The target is the bacterial ribosomal silencing factor RsfS.

Target sequence: MIAEKPLAEQDEKKIFLIKDLLEDKKAENIVILDLREISSVTDTMVVASGHSDRHVQAVSEFLLQEMKKHGFYPLGSEGLQGGRWALLDYGEIVVHVFYDEVRQHYDLEGVWRDAPVIFDGRGTENNYSVTE

Starting nanobody, numbered sequentially along its chain: QVQLVESGGGLVQPRGSLRLSCAASGFTSSIRLESWYRQAPGKEREMVSTIMVGYGGTNYSDSVKGRFTISRDNAKNTVYLHMNSLKPEDTAVYYCNAFTLSGEPWGQGTQVTVSS

Folding the sequences together gives this model.
């Protein structure tokens, strides 16, 4: 068993880029989860919401396009046109953008309860601190 | 399209146990999560439990935590709801629901009745 390791520097840069792009398009309730001890298929899950299906479409298409400009190509992308649950799979990082009604309806916050949190931008809680 | 069929409902004594099944068919590779909901007479449909396909994350409503367990048999495309320590308040029609790429289908429901 390999001892616990920090994220690779390249992975951190990609995660920060994704977070910044989501914030640029005003995605809401951004959460970043460490899956390295939970999943054998991906290391990091990024979760965000849009306030409408059109907002989800815009956020996810923007993310896809800007990531390509930085040389990052997804292994797959699904659900962008539907705008209810967009998935962008970058291999070690998987991004989910939900219409917030879908996220709430299925109580999806509870589903990731067991994953360690790298960043939590939800609600009135102050979970993001660049300076700290 | 995805179709869902529930089974396993019935009449059970308080503190009894029951296992519900939800068998999926059709384009099942499109399923991203599956949920159990329930609706008692005169009440709104409420979420009972959810399971994500993939890493297997689960969630439960507060009213069933510690008593119900959701699980998925990927080979059979079947989700189970293991219901223990049943109470009269658990009496309802239980529905299976899925989020898929092409829609959010519902099953027909299966009746669970917990009688004293």
């Amino acid at each position: 068993m390999i001892a616990e390791k920090p994220l690779a520097e390249q992975d951190e840069k990609k995660i920060f880029l994704i977070k910044d792009l989501l914030e640029d398009k005003k995605a809401e309730n951004i959460v970043i989860l460490d899956l390295r001890e939970i999943s054998s298929v991906t290391d990091t899950m990024v979760v965000a919401s849009g306030h409408s299906d059109r907002h989800v479409q815009a956020v996810s298409e923007f993310l896809l396009q800007e990531m390509k400009k930085h040389g990052f190509y997804p292994l797959g992308s699904e659900g962008l046109q539907g705008g209810r649950w967009a998935l962008l799979d970058y291999g070690e990082i998987v991004v989910h953008v939900f219409y917030d009604e879908v996220r709430q309806h299925y109580d999806l916050e509870g589903v990731w309860r067991d994953a360690p949190v790298i960043f939590d931008g939800r609600g009135t809680e102050n979970n993001y601190s660049v300076t700290e | 399209q995805v179709q869902l069929v529930e089974s396993g409902g019935g009449l059970v004594q308080p503190r009894g146990s029951l296992r519900l099944s939800c068998a999926a068919s059709g384009f099942t590779s499109s399923i991203r999560l599956e949920s159990w909901y329930r609706q008692a007479p005169g009440k709104e449909r409420e979420m009972v439990s959810t399971i994500m396909v993939g890493y297997g994350g689960t969630n439960y409503s507060d009213s069933v935590k510690g008593r119900f367990t959701i699980s998925r048999d990927n080979a059979k495309n079947t989700v189970y709801l293991h219901m223990n320590s049943l109470k009269p308040e658990d009496t309802a029609v239980y529905y299976c629901n899925a989020f898929t790429l092409s829609g959010e289908p519902w099953g027909q429901g299966t009746q669970v009745t917990v009688s004293s």

All structures and outcomes described here come from computational predictions of the binding interface, not from measurements.

## Trial 1: Y55F and F99Y

The binder's Tyr55, in CDR2, rests against target Met45, while Phe99 in CDR3 meets Arg84, Trp85, Val102 and Tyr106. With both replacements, the modelled interface improves greatly, and this becomes the running best.

Phe55 adds contacts with Leu35, Val111 and Trp112. Tyr99 gives up Arg84, and binder Tyr37 loses its hold on His105. Broader nonpolar contact may contribute, but neither replacement can be credited alone.

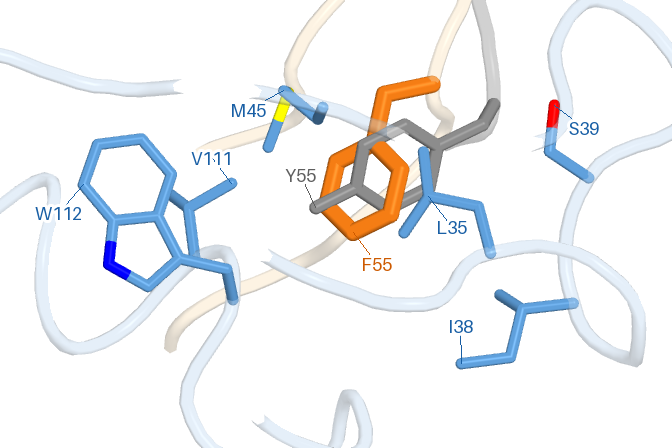
Y55F near Leu35, Met45, Val111 and Trp112, with the old side chain gray, the new one orange and target residues blue. Only one of the repeated predictions is pictured each time, with dashes for its possible hydrogen bonds; the text goes by what most predictions agree on, which may be fewer bonds.

## Trial 2: R32Y and L101D

Arg32, in CDR1, forms a salt bridge with target Glu78 and lies against Trp85 and Leu87. Binder Leu101 only grazes Glu78 and Gly79. This pair is predicted to be very damaging.

Tyr32 keeps only Trp85, and Asp101 finds no stable partner. A new hydrogen bond from binder Ser30 to Glu78 probably cannot make up for the salt bridge.

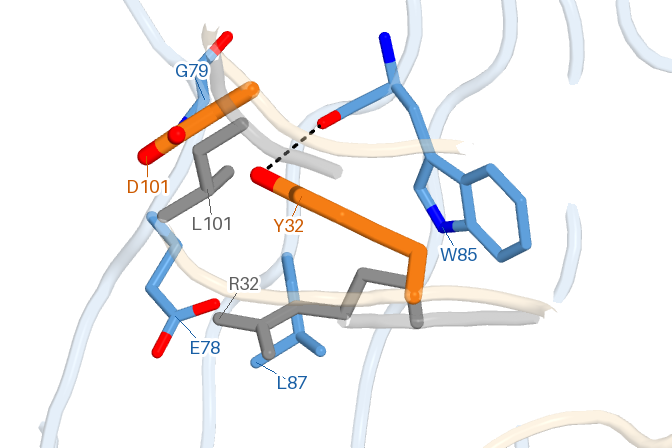
R32Y and L101D beside target Glu78, Gly79, Trp85 and Leu87.

## Trial 3: Y99M and L101E

Binder Tyr99 sits against Trp85, Val102 and Tyr106, with Leu101 at the fringe of Glu78. Predicted binding is sharply reduced by these replacements.

Met99 reaches the same partners, but Glu101 brings a negative charge close to Glu78. Repulsion and the loss of an aromatic ring are both plausible causes.

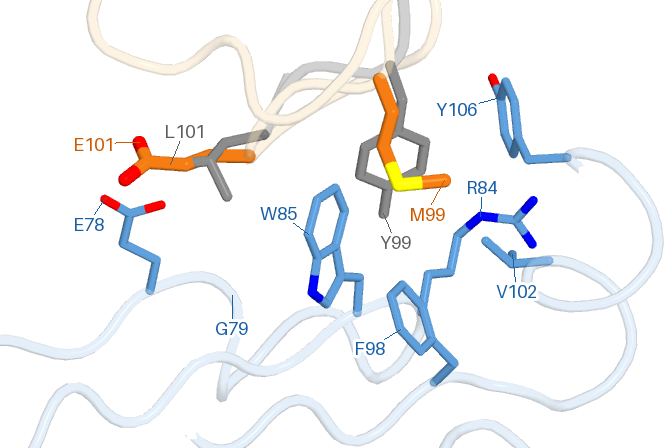
Y99M and L101E with target Glu78, Trp85, Val102 and Tyr106.

## Trial 4: S35T and G57L

Ser35 in CDR1 just brushes target Tyr106, as Gly57 in CDR2 does Val111. Together the replacements are expected to help, and both are carried forward.

Thr35 remains marginal, whereas Leu57 contacts Met45 and Val111. Binder Thr50 also reaches Val111, Phe55 trades Val111 and Trp112 for Thr42, and Asn59 loses a hydrogen bond to the Asp107 backbone. The leucine may cover exposed hydrophobic surface, though its effect is not isolated.

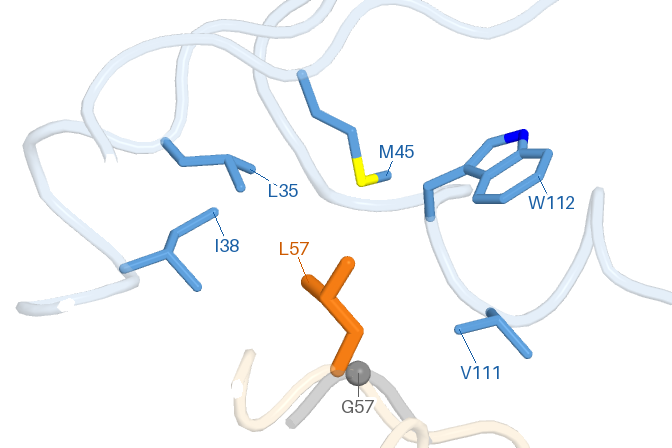
G57L near target Met45, Val111 and Trp112.

## Trial 5: N59L

Asn59, in CDR2, hydrogen-bonds to target Asp107 and touches Gly110 and Val111. The leucine variant is predicted to bind far more weakly.

Leu59 touches the same residues but cannot make the hydrogen bond, suggesting that this spot needs a suitable polar group. Binder Thr50 also loses Val111, and Glu104 loses its salt bridge to Arg84.

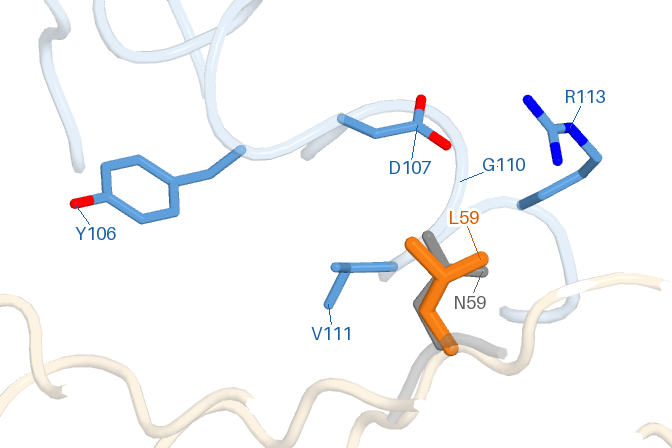
N59L beside target Asp107, Gly110 and Val111.

## Trial 6: R32K and L33I

Binder Arg32 pairs with Glu78, and its neighbor Leu33 nestles against Trp85, Tyr106 and Leu108. The modelled interface deteriorates severely.

The binder cannot be placed reliably, so there are no new contacts to interpret. Lysine keeps the charge but lacks arginine's flat guanidinium group, and isoleucine branches closer to the backbone. Either difference could matter.

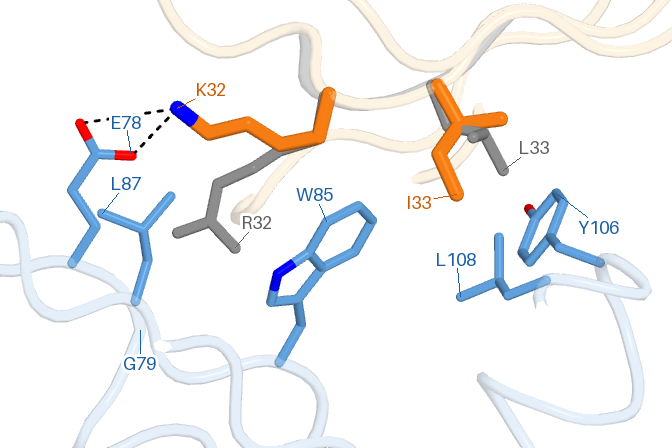
R32K and L33I with target Glu78, Trp85, Tyr106 and Leu108.

## Trial 7: L33F and Y99L

The binder's Leu33 and Tyr99 both lean on target Trp85 and Tyr106. Replacing them is expected to hurt considerably.

Phe33 gains Phe98 and Val111 but leaves Tyr106, while Leu99 retains the tyrosine's partners. Binder Met52 loses Trp85. The larger residue at 33 may disturb its neighbors, or leucine may be a poor substitute for the ring at 99.

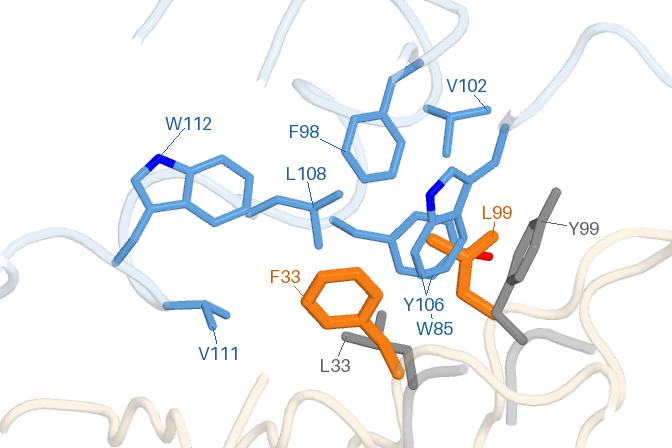
L33F and Y99L among target Trp85, Phe98, Tyr106 and Val111.

## Trial 8: R32K and Y99W

Binder Arg32 and Tyr99 share target Trp85, with the arginine also bridging to Glu78. Predicted binding is greatly reduced.

No dependable binding arrangement emerges, leaving the cause uncertain. Tryptophan may be too bulky, but the similar result in trial 6 casts suspicion on R32K.

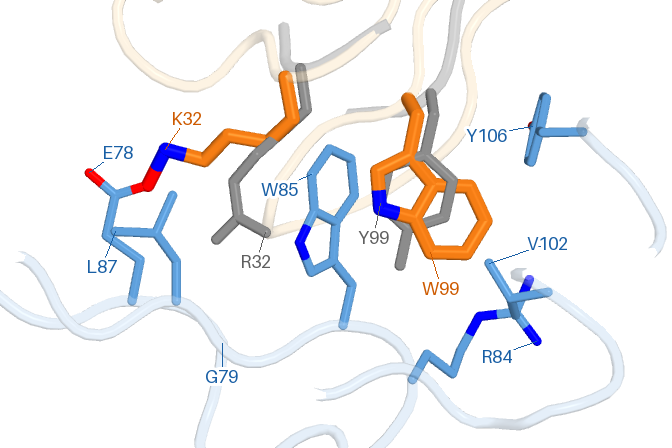
Y99W and R32K near target Glu78, Trp85, Val102 and Tyr106.

## Trial 9: F55Y

In the running best, Phe55 contacts target Thr42, Val94 and His96. Restoring the original tyrosine is predicted to be advantageous, and the change is kept.

Tyr55 hydrogen-bonds to His96 and lies against Leu35, Thr42 and Met45. Its hydroxyl probably adds a polar anchor within a largely nonpolar patch. This hints that F99Y drove the gain in trial 1, although the surrounding sequence has since changed.

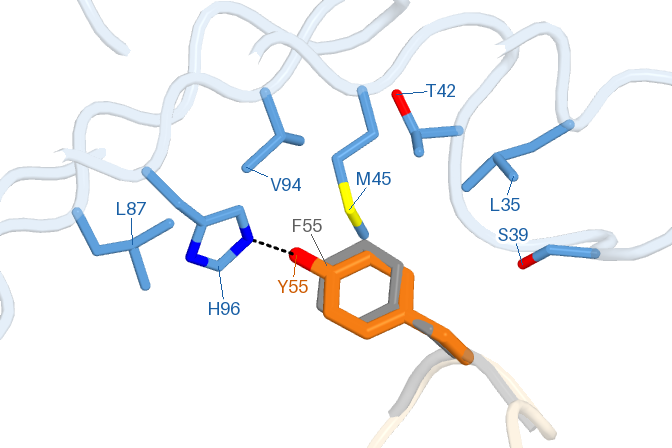
F55Y beside target Leu35, Thr42, Met45 and His96.

## Trial 10: R32P and Y99F

Besides its salt bridge, binder Arg32 now hydrogen-bonds to the Trp85 backbone, while Tyr99 touches Trp85 and Tyr106. The resulting variant is predicted to bind much more weakly.

Pro32 touches Trp85 but makes neither polar interaction, and Phe99 adds Arg84 and Val102. Losing the arginine is a likely cost, though removing the hydroxyl at 99 may also count.

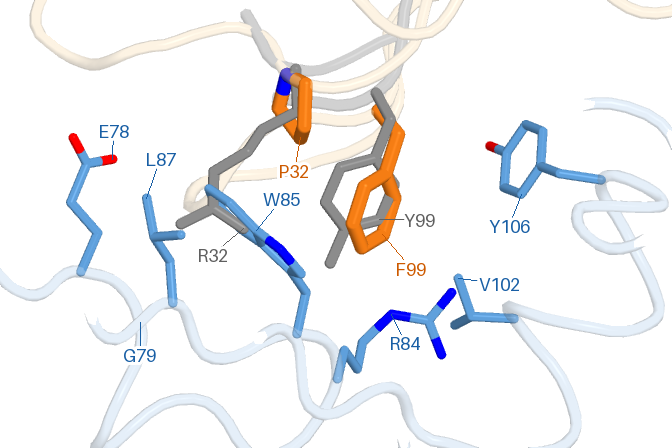
Y99F and R32P with target Glu78, Arg84, Trp85 and Tyr106.

## Trial 11: N59R and E104Y

Binder Asn59 now hydrogen-bonds to both Asp107 and Arg113. Glu104, in CDR3, forms a salt bridge with Arg84 and a hydrogen bond with Tyr106. With both replaced, the modelled interface deteriorates markedly.

Arg59 gains a salt bridge to Asp107 but drops the bond to Arg113, and Tyr104 offers only a hydrogen bond to Arg84. The new charge pair apparently does not repay these losses.

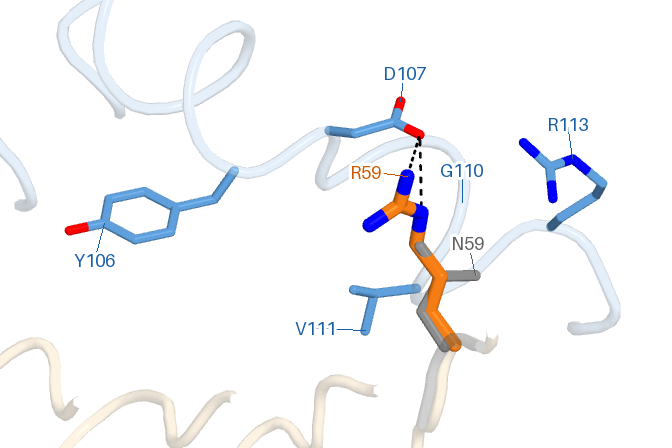
N59R near target Asp107, Gly110, Val111 and Arg113.

## Trial 12: T50L

Thr50, in CDR2, touches target Val111. Leucine here is expected to hurt, though less than the other setbacks so far.

Leu50 adds Tyr106, and binder Tyr37 regains a hydrogen bond to His105. However, the binder's Met52, Tyr55 and Glu104 lose close contact with His96, Thr42 and Tyr106, respectively. The extra bulk may unsettle the surrounding fit.

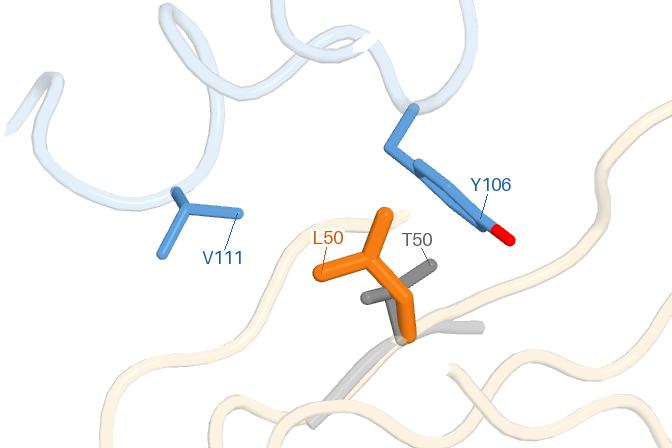
T50L beside target Tyr106 and Val111.

## Trial 13: R32L and L57N

Binder Arg32 engages Glu78, Trp85 and Leu87, while Leu57 covers Val111. These replacements are predicted to be highly damaging.

The binder's position becomes too uncertain for contacts to explain the result. Chemically, the pair removes both a charge partner for Glu78 and a hydrophobic partner for Val111.

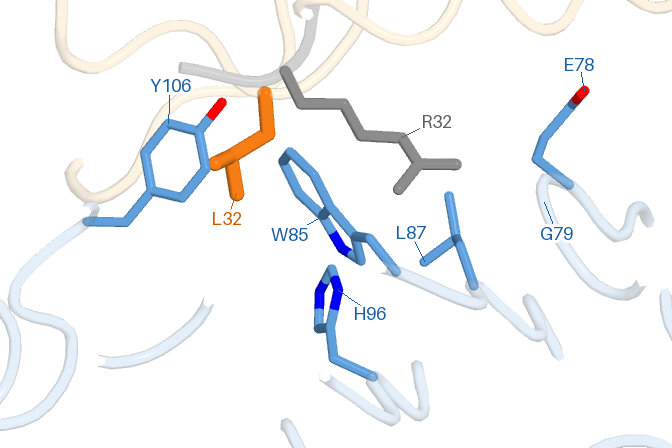
R32L with target Glu78, Trp85 and Leu87.

## Trial 14: Y99R

The binder's Tyr99 lies against the aromatic Trp85 and Tyr106. With arginine in its place, predicted binding is strongly reduced.

Arg99 keeps only Tyr106, and the binder shifts. Its Arg32 loses the Glu78 salt bridge, and Met52 exchanges Met45 and Val111 for Leu108. The tyrosine therefore seems to help seat the wider interface.

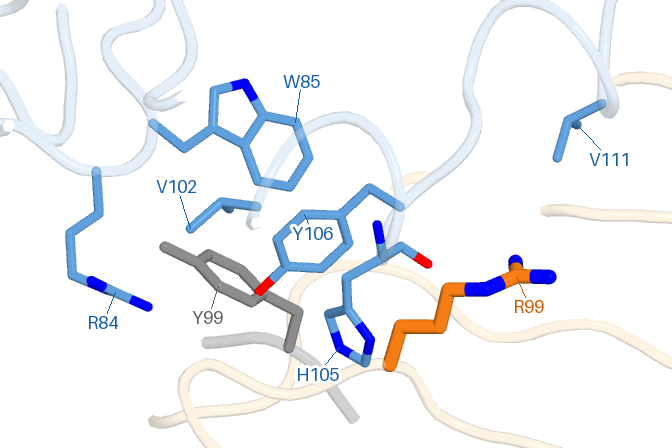
Y99R near target Arg84, Trp85 and Tyr106.

## Trial 15: N59D

Binder Asn59 links the oppositely charged Asp107 and Arg113 through hydrogen bonds. Aspartate is nearly the same shape, and it is predicted to be severely damaging.

No trustworthy placement is found. A likely reason is that aspartate lacks the amide's hydrogen-bond donor and would repel Asp107.

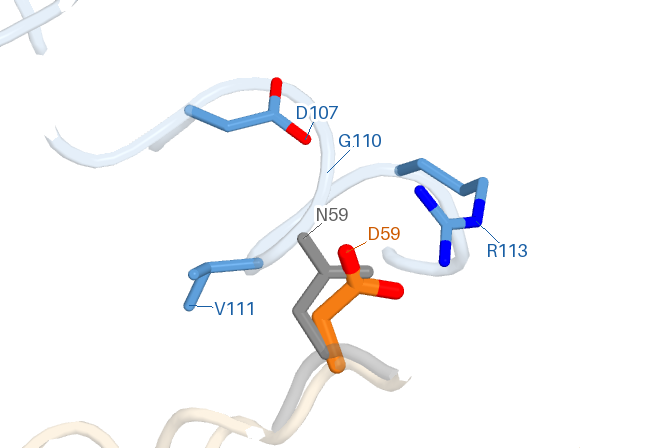
N59D laid onto the earlier design's pose, beside target Asp107, Gly110, Val111 and Arg113.

## What RsfS wants from a binder

The best design overall comes from trial 9. It carries S35T, G57L and F99Y, has a confidently modelled interface, and is predicted to bind much more tightly than the start.

Final sequence: QVQLVESGGGLVQPRGSLRLSCAASGFTSSIRLETWYRQAPGKEREMVSTIMVGYGLTNYSDSVKGRFTISRDNAKNTVYLHMNSLKPEDTAVYYCNAYTLSGEPWGQGTQVTVSS

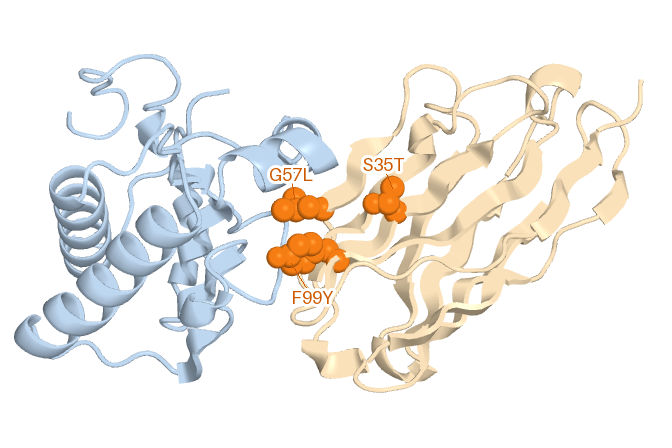
The final complex, with the target pale blue, the binder pale orange and side chains that differ from the start as orange spheres.

The predictions favor a binder that surrounds target Trp85 and Tyr106 with leucine at 33 and tyrosine at 99. Arginine at 32 pairs with Glu78, and glutamate at 104 with Arg84. Every variant lacking Arg32 fares much worse, although each also carries another replacement.

In CDR2, they favor hydrophobic cover from Met52 and Leu57 over the target's Met45 and Val111 patch, a tyrosine at 55 that can hydrogen-bond to His96, and a compact threonine at 50. Position 59 is best served by a neutral amide able to engage both Asp107 and Arg113.

The clearest things to avoid are leucine or aspartate at 59, arginine at 99 and, less severely, leucine at 50. An acidic residue at 101, near target Glu78, is also suspect, though it appears only in paired replacements.